Mutating a nanobody against an MxaD family protein

The target is an MxaD family protein from Piscirickettsiaceae: MKATVSVELSLPHSLETIWALVGPFETMQTWFPGIIDIRIEGTGIGTIRHLTMSDGAIFSDQLTQQSNHQYSYTIVAGEVPFENYLGTVSVIGDNGSSLLKYHATIDVSEENHEPSVAFLSELYTNAFGNVKGMLAKT

The starting binder is a nanobody: QVQLVESGGGLVQPGGSLRLSCAASGFTFSDYNMNWYRQVPGQGLEWVTSIRTDGKTYYADSVKGRFTVSRDNPKSTVSLQMNSLKPEDTGVYYCMALPSGNVLVKHWGQGTQVTVSS

Structure prediction before any mutation:
């Protein structure tokens, strides 16, 4: 079955300030908690980031789309019970505040649906909490 | 049916050593990444170290050079050698098993107390 996960956070910072932190595909470890090793393969669209997480899980993410203040990626190798992951990180600005967004779609079994949605939701929420904390110090 | 049993905790003076062990049963041990976490008094759960199915190891910066993780797949055990112990290493140490194919399934042990005090 298809599932969607969305996490959003409004921040009192400019779009450019937020995007400078979260926008670079290759330096995810600077803002995303729990990445203990990262290795980059390639450049531009098709770049792969090989992540090792603190719980020992590994992911290899491939950049598939990039535009102004948005990028999307797939998981080409990972220790997950879902398929066809498409993740999107974006920032939208308006009158003096910006909306940071993490959106994902997956194909998953009925059994793993709620656990997978909860896992991704918590992961993105924790990451955005860290971004908020980092930006408050600047 | 799945069990992780930690042992080897205790009271030690600063600068001392302890060796923790985690005995696993009820799953194919060689398919699991093995982890050590600790709960420090007044703080949340802290990652300490991991050893993957291929034997590659990772350490928190706070323990690098002092702690060594190892696994014995035939005996279904993971071990943590802790040297040069400091008071800030005090806590309950938990073994955690994560199957290499499913990040949603975590198995936790009961914990073993490590106290570093003069």
């Amino acid at each position: 079955m298809k599932a969607t996960v969305s996490v959003e956070l409004s921040l009192p910072h400019s779009l450019e300030t937020i995007w400078a932190l979260v926008g670079p595909f290759e330096t995810m470890q600077t803002w995303f908690p729990g990445i203990i090793d990262i290795r980059i393969e390639g450049t531009g669209i098709g770049t792969i980031r090989h992540l090792t997480m603190s719980d020992g899980a590994i992911f290899s993410d491939q950049l598939t789309q990039q535009s102004n203040h948005q990028y999307s990626y797939t998981i080409v190798a990972g220790e997950v019970p879902f398929e066809n992951y498409l993740g999107t990180v974006s920032v939208i600005g308006d009158n003096g505040s910006s909306l940071l967004k993490y959106h994902a779609t997956i194909d998953v079994s009925e059994e793993n649906h709620e656990p997978s949605v909860a896992f991704l939701s918590e992961l993105y929420t924790n990451a955005f909490g860290n971004v908020k904390g980092m930006l408050a110090k600047t | 049916q799945v069990q992780l049993v930690e042992s080897g905790g205790g009271l030690v003076q600063p600068g001392g050593s302890l060796r923790l062990s985690c005995a696993a049963s009820g799953f194919t041990f060689s398919d699991y990444n093995m982890n050590w976490y600790r709960q420090v008094p007044g703080q949340g759960l802290e990652w300490v170290t991991s050893i993957r199915t291929d034997g590659k190891t990772y350490y928190a910066d706070s323990v690098k050079g002092r702690f060594t993780v190892s696994r014995d797949n035939p005996k279904s055990t993971v071990s943590l050698q802790m040297n040069s112990l400091k008071p800030e290493d005090t806590g309950v140490y938990y073994c955690m098993a994560l199957p290499s194919g499913n990040v949603l399934v975590k198995h936790w042990g009961q914990g073993t107390q490590v106290t570093v005090s003069s």

The site on the target includes a loop carrying Ser54 and Asp55, with the strand residues Ile36, Asp37, Thr52, Gly56, Ala57 and Ile58. A second loop supplies Glu79, Val80 and Pro81, and a helix adds Pro115, Ser116 and Phe119. At the start, the binder's CDR1, CDR2 and framework Trp47 gather around the first loop and the strands, while CDR3 reaches from Asp55 to the second loop and the helix. Numbering is sequential along each chain and follows no antibody scheme.

All structures and outcomes here are computed, so experiments might show something different. Each variant is compared with the reference, meaning the best design so far.

Q: Would Arg52Lys make the binder better?

A: Probably not; predicted binding is worse. In CDR2, Arg52 hydrogen-bonds to the target's Gly56 backbone, lies against Ile58 and forms a salt bridge with Glu79. Lysine keeps the charge, yet the variant cannot be placed reliably on the target. This suggests that charge alone does not replace arginine's reach and flat, hydrogen-bonding tip. Arg52 stays.

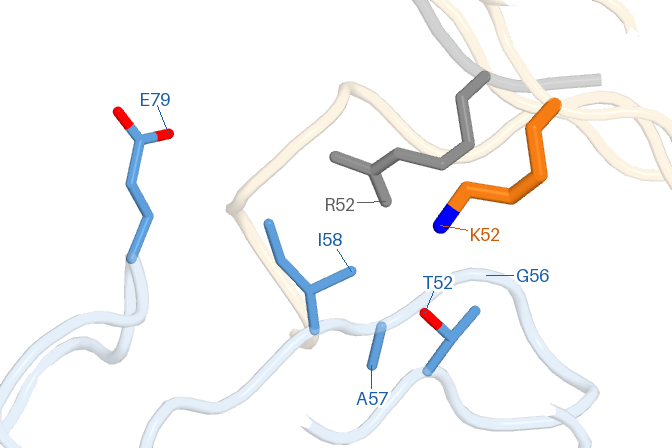
Arg52Lys, with the old side chain in gray, the new one in orange and target residues including Gly56, Ile58 and Glu79 in blue. The close-ups each come from a single predicted structure, whose polar contacts are dashed; a bond that most other predictions lack is treated as absent in the text.

Q: How does Leu98Gly + Gly101Lys compare with the reference?

A: It is predicted to outperform it, and both CDR3 mutations are carried forward. Leu98 rests on the target's Asp55 and Ala57, whereas glycine only grazes Asp55. Lys101 settles against target Glu79, which Gly101 hardly reaches. The binder's Pro99 also gains contact with Asp55, while its Val103 lets go of Glu79 and Phe119. A flexible glycine may let the loop resettle, and lysine may suit the acidic neighbor, but neither mutation can be credited alone.

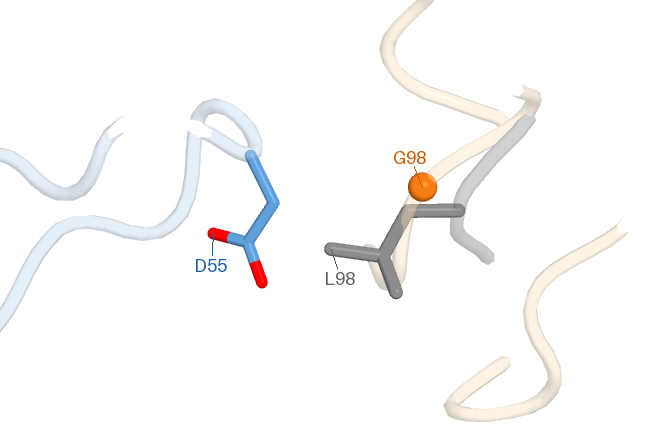
Leu98Gly beside target Asp55, with the old binder laid onto the new pose.

Q: Would one anticipate Ser100Ala to bind less well than the reference?

A: No, better binding is expected, and this becomes the reference. Serine and alanine at this CDR3 position both merely brush the target's Glu79. The mutation removes a hydroxyl, but the contacts do not explain the gain.

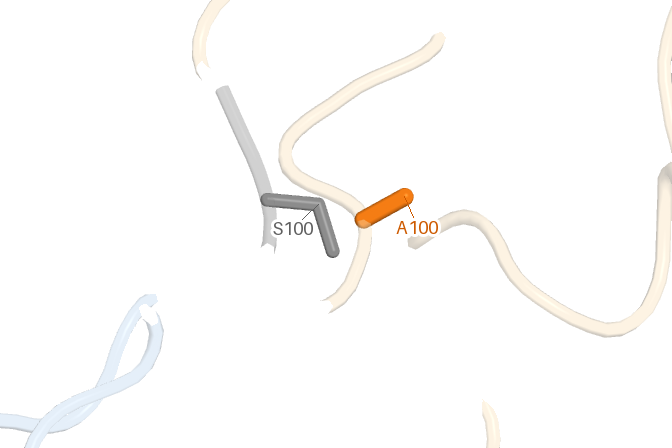
Ser100Ala, with no target residue close enough to be drawn.

Q: How does binding shift, if at all, with Arg52Asn?

A: It shifts sharply downward in the prediction, so the reference stands. No dependable pose emerges. Asparagine is neutral and much shorter than arginine, and in this setting it presumably cannot replace the links to the target's Gly56, Ile58 and Glu79.

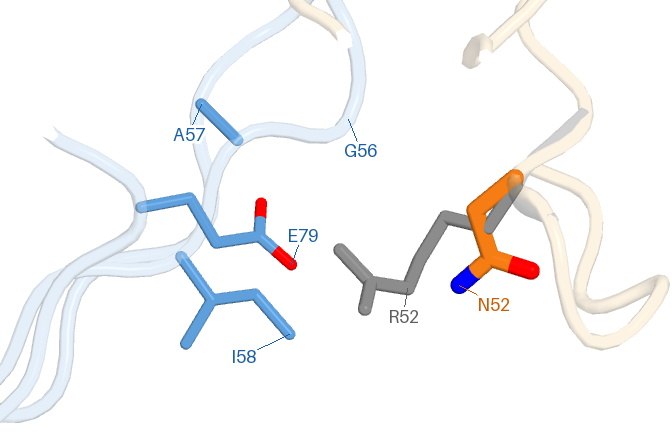
Arg52Asn laid onto the earlier design's pose, near target Gly56, Ala57, Ile58 and Glu79.

Q: Does binding survive Arg52Ser intact?

A: No, predicted binding weakens greatly, and the mutation is dropped. Again the binder's placement is uncertain. Serine can form hydrogen bonds, but is probably too small to span the target's Gly56, Ile58 and Glu79 as arginine does.

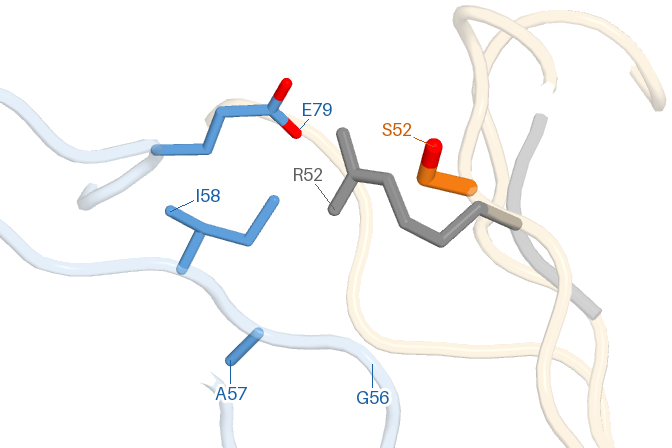
Arg52Ser with target Gly56, Ala57, Ile58 and Glu79.

Q: Suppose someone swaps in Asn35Gly. Is that an upgrade for binding?

A: Yes, a predicted upgrade, and it is kept. Asn35 in CDR1 leans on the target's Asp55, while glycine makes no lasting target contact. Removing the side chain may give that target loop more room, though the contacts alone do not show why it helps.

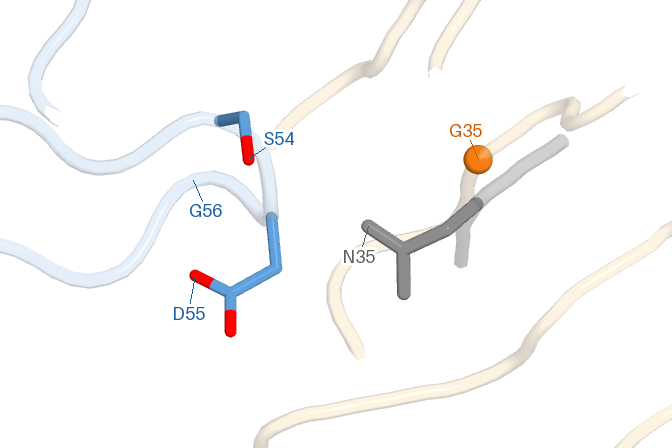
Asn35Gly with target Ser54, Asp55 and Gly56.

Q: Would Asn102Ser make the binder better?

A: Probably not; computed binding looks unchanged, and Asn102 stays. This CDR3 asparagine touches the target's Val80 and hydrogen-bonds to its backbone, whereas serine only skims Glu79. Elsewhere, binder Tyr37 gains hydrogen bonds to Ser54 and binder Val103 meets target Phe59, but the binder's Asn33 and Pro99 lose their links to Asp55. The gains and losses plausibly cancel.

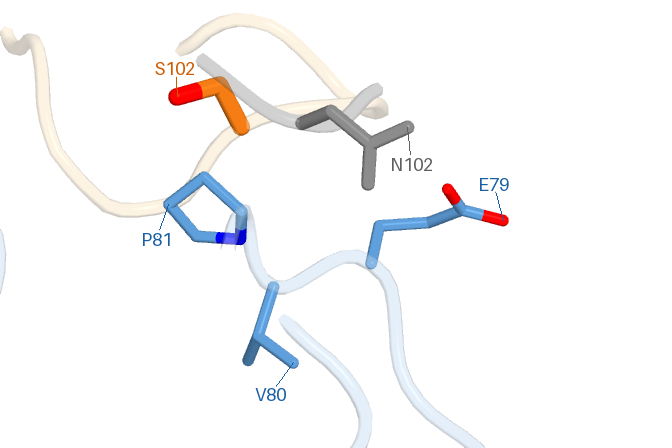
Asn102Ser with target Glu79, Val80 and Pro81.

Q: How does Ser50Val measure up against the reference?

A: It is predicted to do better, and becomes the new reference. Ser50 in CDR2 hydrogen-bonds to the target's Ser54 backbone. Valine gives up that bond but fits against Ser54, Asp55 and Gly56, and the binder's framework Tyr37 gains a hydrogen bond to Ser54. A snug, branched side chain along this loop seems to be worth more than the original polar contact.

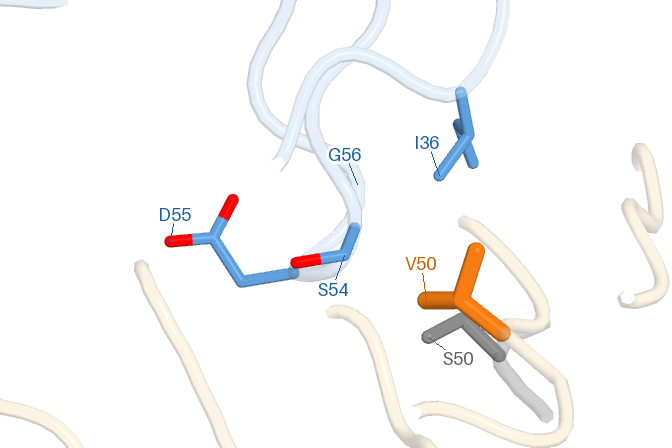
Ser50Val with target Ile36, Ser54, Asp55 and Gly56.

Q: Would one anticipate Arg52Leu + Met96Asn to bind less well than the reference?

A: Yes, far weaker binding is expected, and neither mutation is kept. In this reference, Arg52 bonds to the target's Gly56 backbone and touches Ile58, without the earlier Glu79 salt bridge. Leucine, whose side chain cannot hydrogen-bond, simply rests on Gly56. In CDR3, Met96 lies against target Asp55, while the shorter asparagine has no steady partner on the target. Either loss, or both, could be responsible.

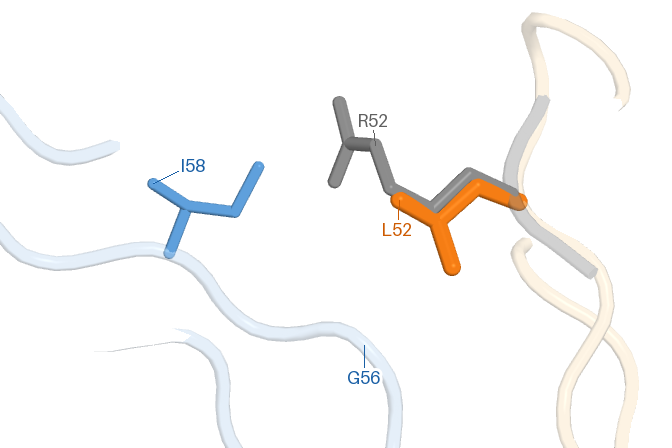
Arg52Leu with target Gly56 and Ile58.

Q: Can you tell how binding shifts, if at all, with Thr57Ile?

A: Modelled binding doesn't appreciably shift, so Thr57 remains. Neither residue at this CDR2 position holds a contact with the target, so the added hydrophobic surface probably has nothing to engage.

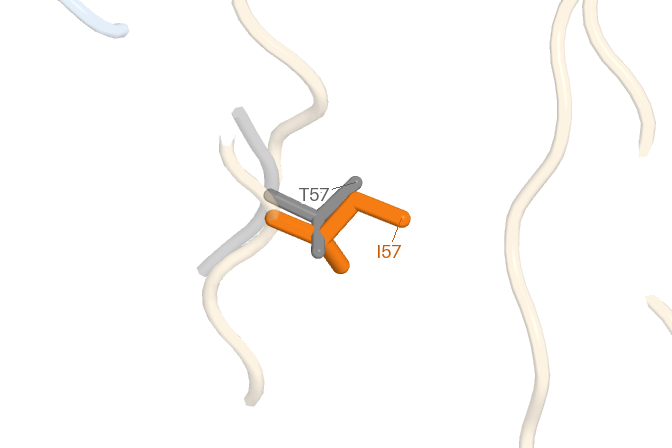
Thr57Ile, with no target residue near enough to be drawn.

Q: Does binding survive Arg52Lys intact in the present reference?

A: No, it is predicted to weaken, and arginine is retained. This time lysine keeps the hydrogen bond to the target's Gly56 backbone but loses Ile58. That points to a contribution from arginine's contact with the hydrophobic side chain, beyond its charge and hydrogen bond.

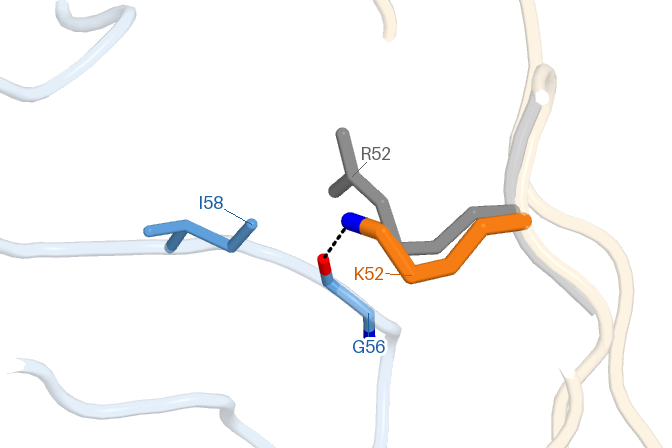
Arg52Lys with target Gly56 and Ile58.

Q: Suppose Gly98Arg goes in. Would that be an upgrade?

A: No, the prediction is more of a wash, and Gly98 stays. Where glycine scarcely meets the target's Asp55, arginine presses against it and forms a salt bridge. The binder's Arg52 and Val103 also recover their links to Glu79. However, its Asn33 and Pro99 lose their holds on Asp55, and Lys101 leaves Glu79. The binder appears to trade one set of contacts for an equivalent one, so position 98 need not be small.

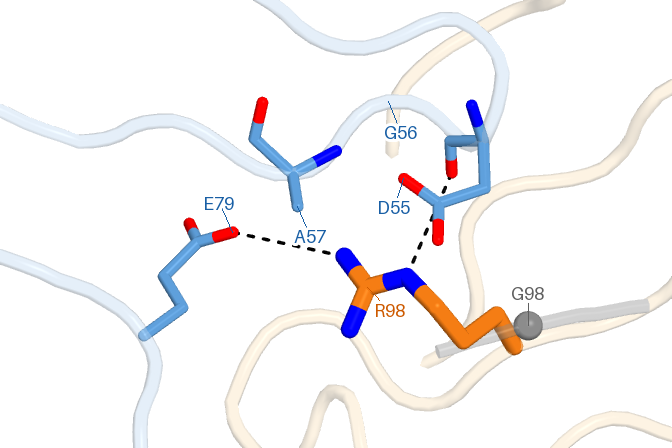
Gly98Arg with target Asp55, Gly56, Ala57 and Glu79.

Q: Would Arg52Asn + Thr53Val make the binder better?

A: Probably not; predicted binding is about the same, and the reference stands. Asn52 touches the target's Gly56 but lacks arginine's hydrogen bond and Ile58 contact. Its CDR2 neighbor at 53 has no steady target contact as threonine or valine. Meanwhile binder Val103 gains a backbone hydrogen bond with Glu79 and contacts with Phe59 and Val80, and binder Pro99 leaves Asp55. The new CDR3 contacts may compensate for arginine. Because the reference has changed since Arg52Asn alone fared so poorly, we cannot assign the difference to Val53.

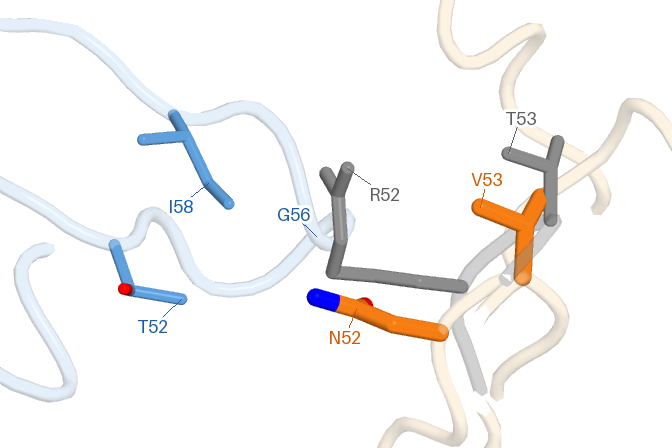
Arg52Asn + Thr53Val with target Thr52, Gly56 and Ile58.

Q: How does Asn102Tyr affect the binder compared with the reference?

A: It is predicted to match the reference, and is not adopted. Asn102 now simply touches the target's Val80. Tyrosine lies against both Glu79 and Val80 and adds a backbone-to-backbone hydrogen bond with Glu79. The contacts do not explain why this brings no gain.

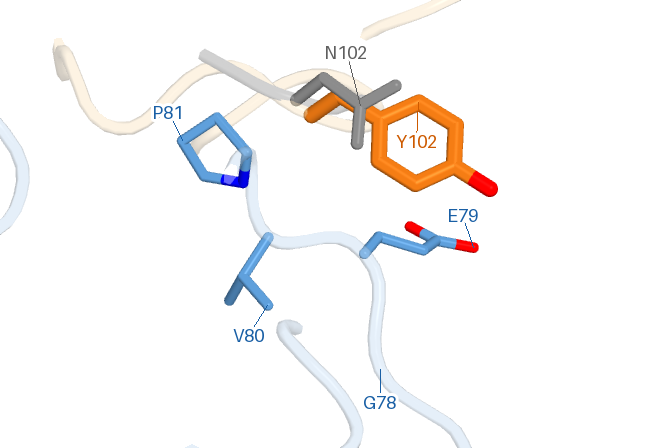
Asn102Tyr with target Gly78, Glu79, Val80 and Pro81.

Q: Would one anticipate Arg52Gly to bind less well than the reference?

A: Yes, weaker binding is expected, so Arg52 stays. Glycine loses the bond to the target's Gly56 and the contact with Ile58. Binder Asn102 picks up target Pro81, which is apparently too little to compensate.

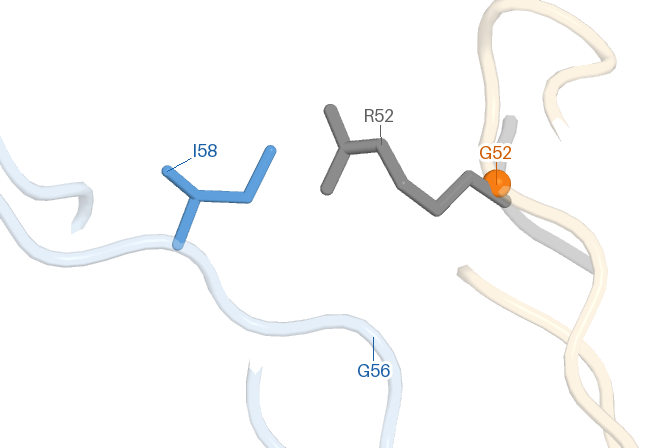
Arg52Gly with target Gly56 and Ile58.

Q: How does binding shift, if at all, with Tyr58Asn + Lys106Thr?

A: Predicted binding falls steeply, and both mutations are discarded. Tyr58 in CDR2 covers the target's Ile36, Asp37 and Thr52, while Lys106 in CDR3 sits against Asp55 in a salt bridge. The variant finds no trustworthy pose. Losing a broad aromatic surface and losing a complementary charge are both plausible causes, and this pair cannot separate them.

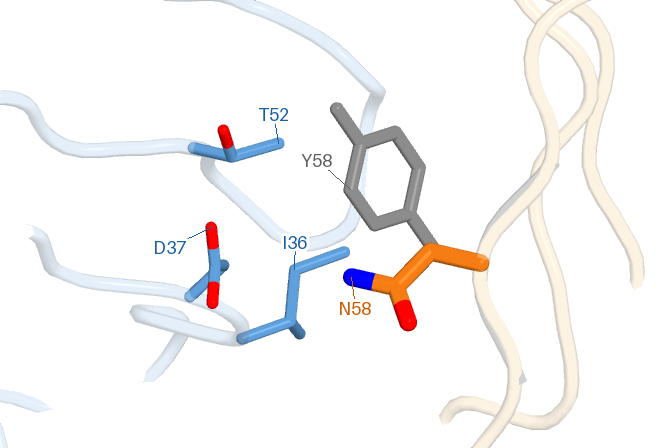
Tyr58Asn laid onto the earlier design's pose, near target Ile36, Asp37 and Thr52.

The best design overall carries Asn35Gly + Ser50Val + Leu98Gly + Ser100Ala + Gly101Lys. It is predicted to bind far better than the starting nanobody, with a confidently modelled interface.

Its sequence is: QVQLVESGGGLVQPGGSLRLSCAASGFTFSDYNMGWYRQVPGQGLEWVTVIRTDGKTYYADSVKGRFTVSRDNPKSTVSLQMNSLKPEDTGVYYCMAGPAKNVLVKHWGQGTQVTVSS

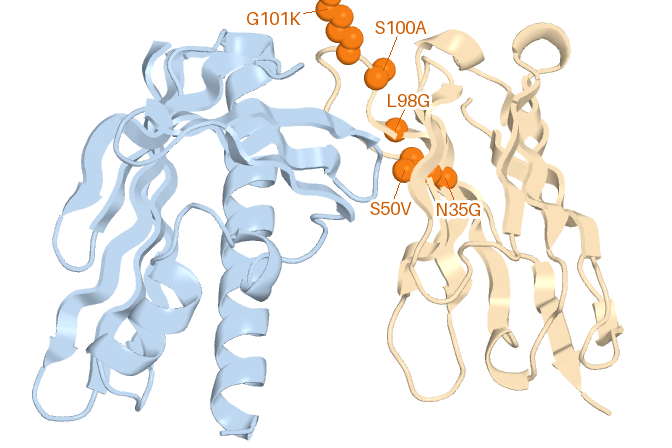
The whole final complex, with the target in pale blue, the binder in pale orange and side chains that differ from the start as orange spheres.

So what does this target want? The predictions favor a close fit around its Ser54, Asp55 and Gly56. The binder's Tyr37 and Trp47 hydrogen-bond to Ser54, Asn33 bonds to the Asp55 and Gly56 backbone, and Met96, Pro99 and the positive Lys106 surround Asp55. In the binder, a compact hydrophobic valine is favored at 50, glycine at 35 and alanine at 100, with Gly98 and Lys101 favored as a pair.

On the flanks, the predictions favor arginine at binder position 52, reaching both the target's Gly56 backbone and Ile58. The binder's aromatic Tyr58 covers the strands, and its hydrophobic Leu104, never varied, meets target Pro81, Ser116 and Phe119.

They argue against replacing Arg52 on its own, even with lysine, and against the pairs Arg52Leu + Met96Asn and Tyr58Asn + Lys106Thr. Binder positions 57, 98 and 102 tolerate the single mutations tried, but an extra salt bridge or hydrogen bond is not by itself a reason to expect stronger binding.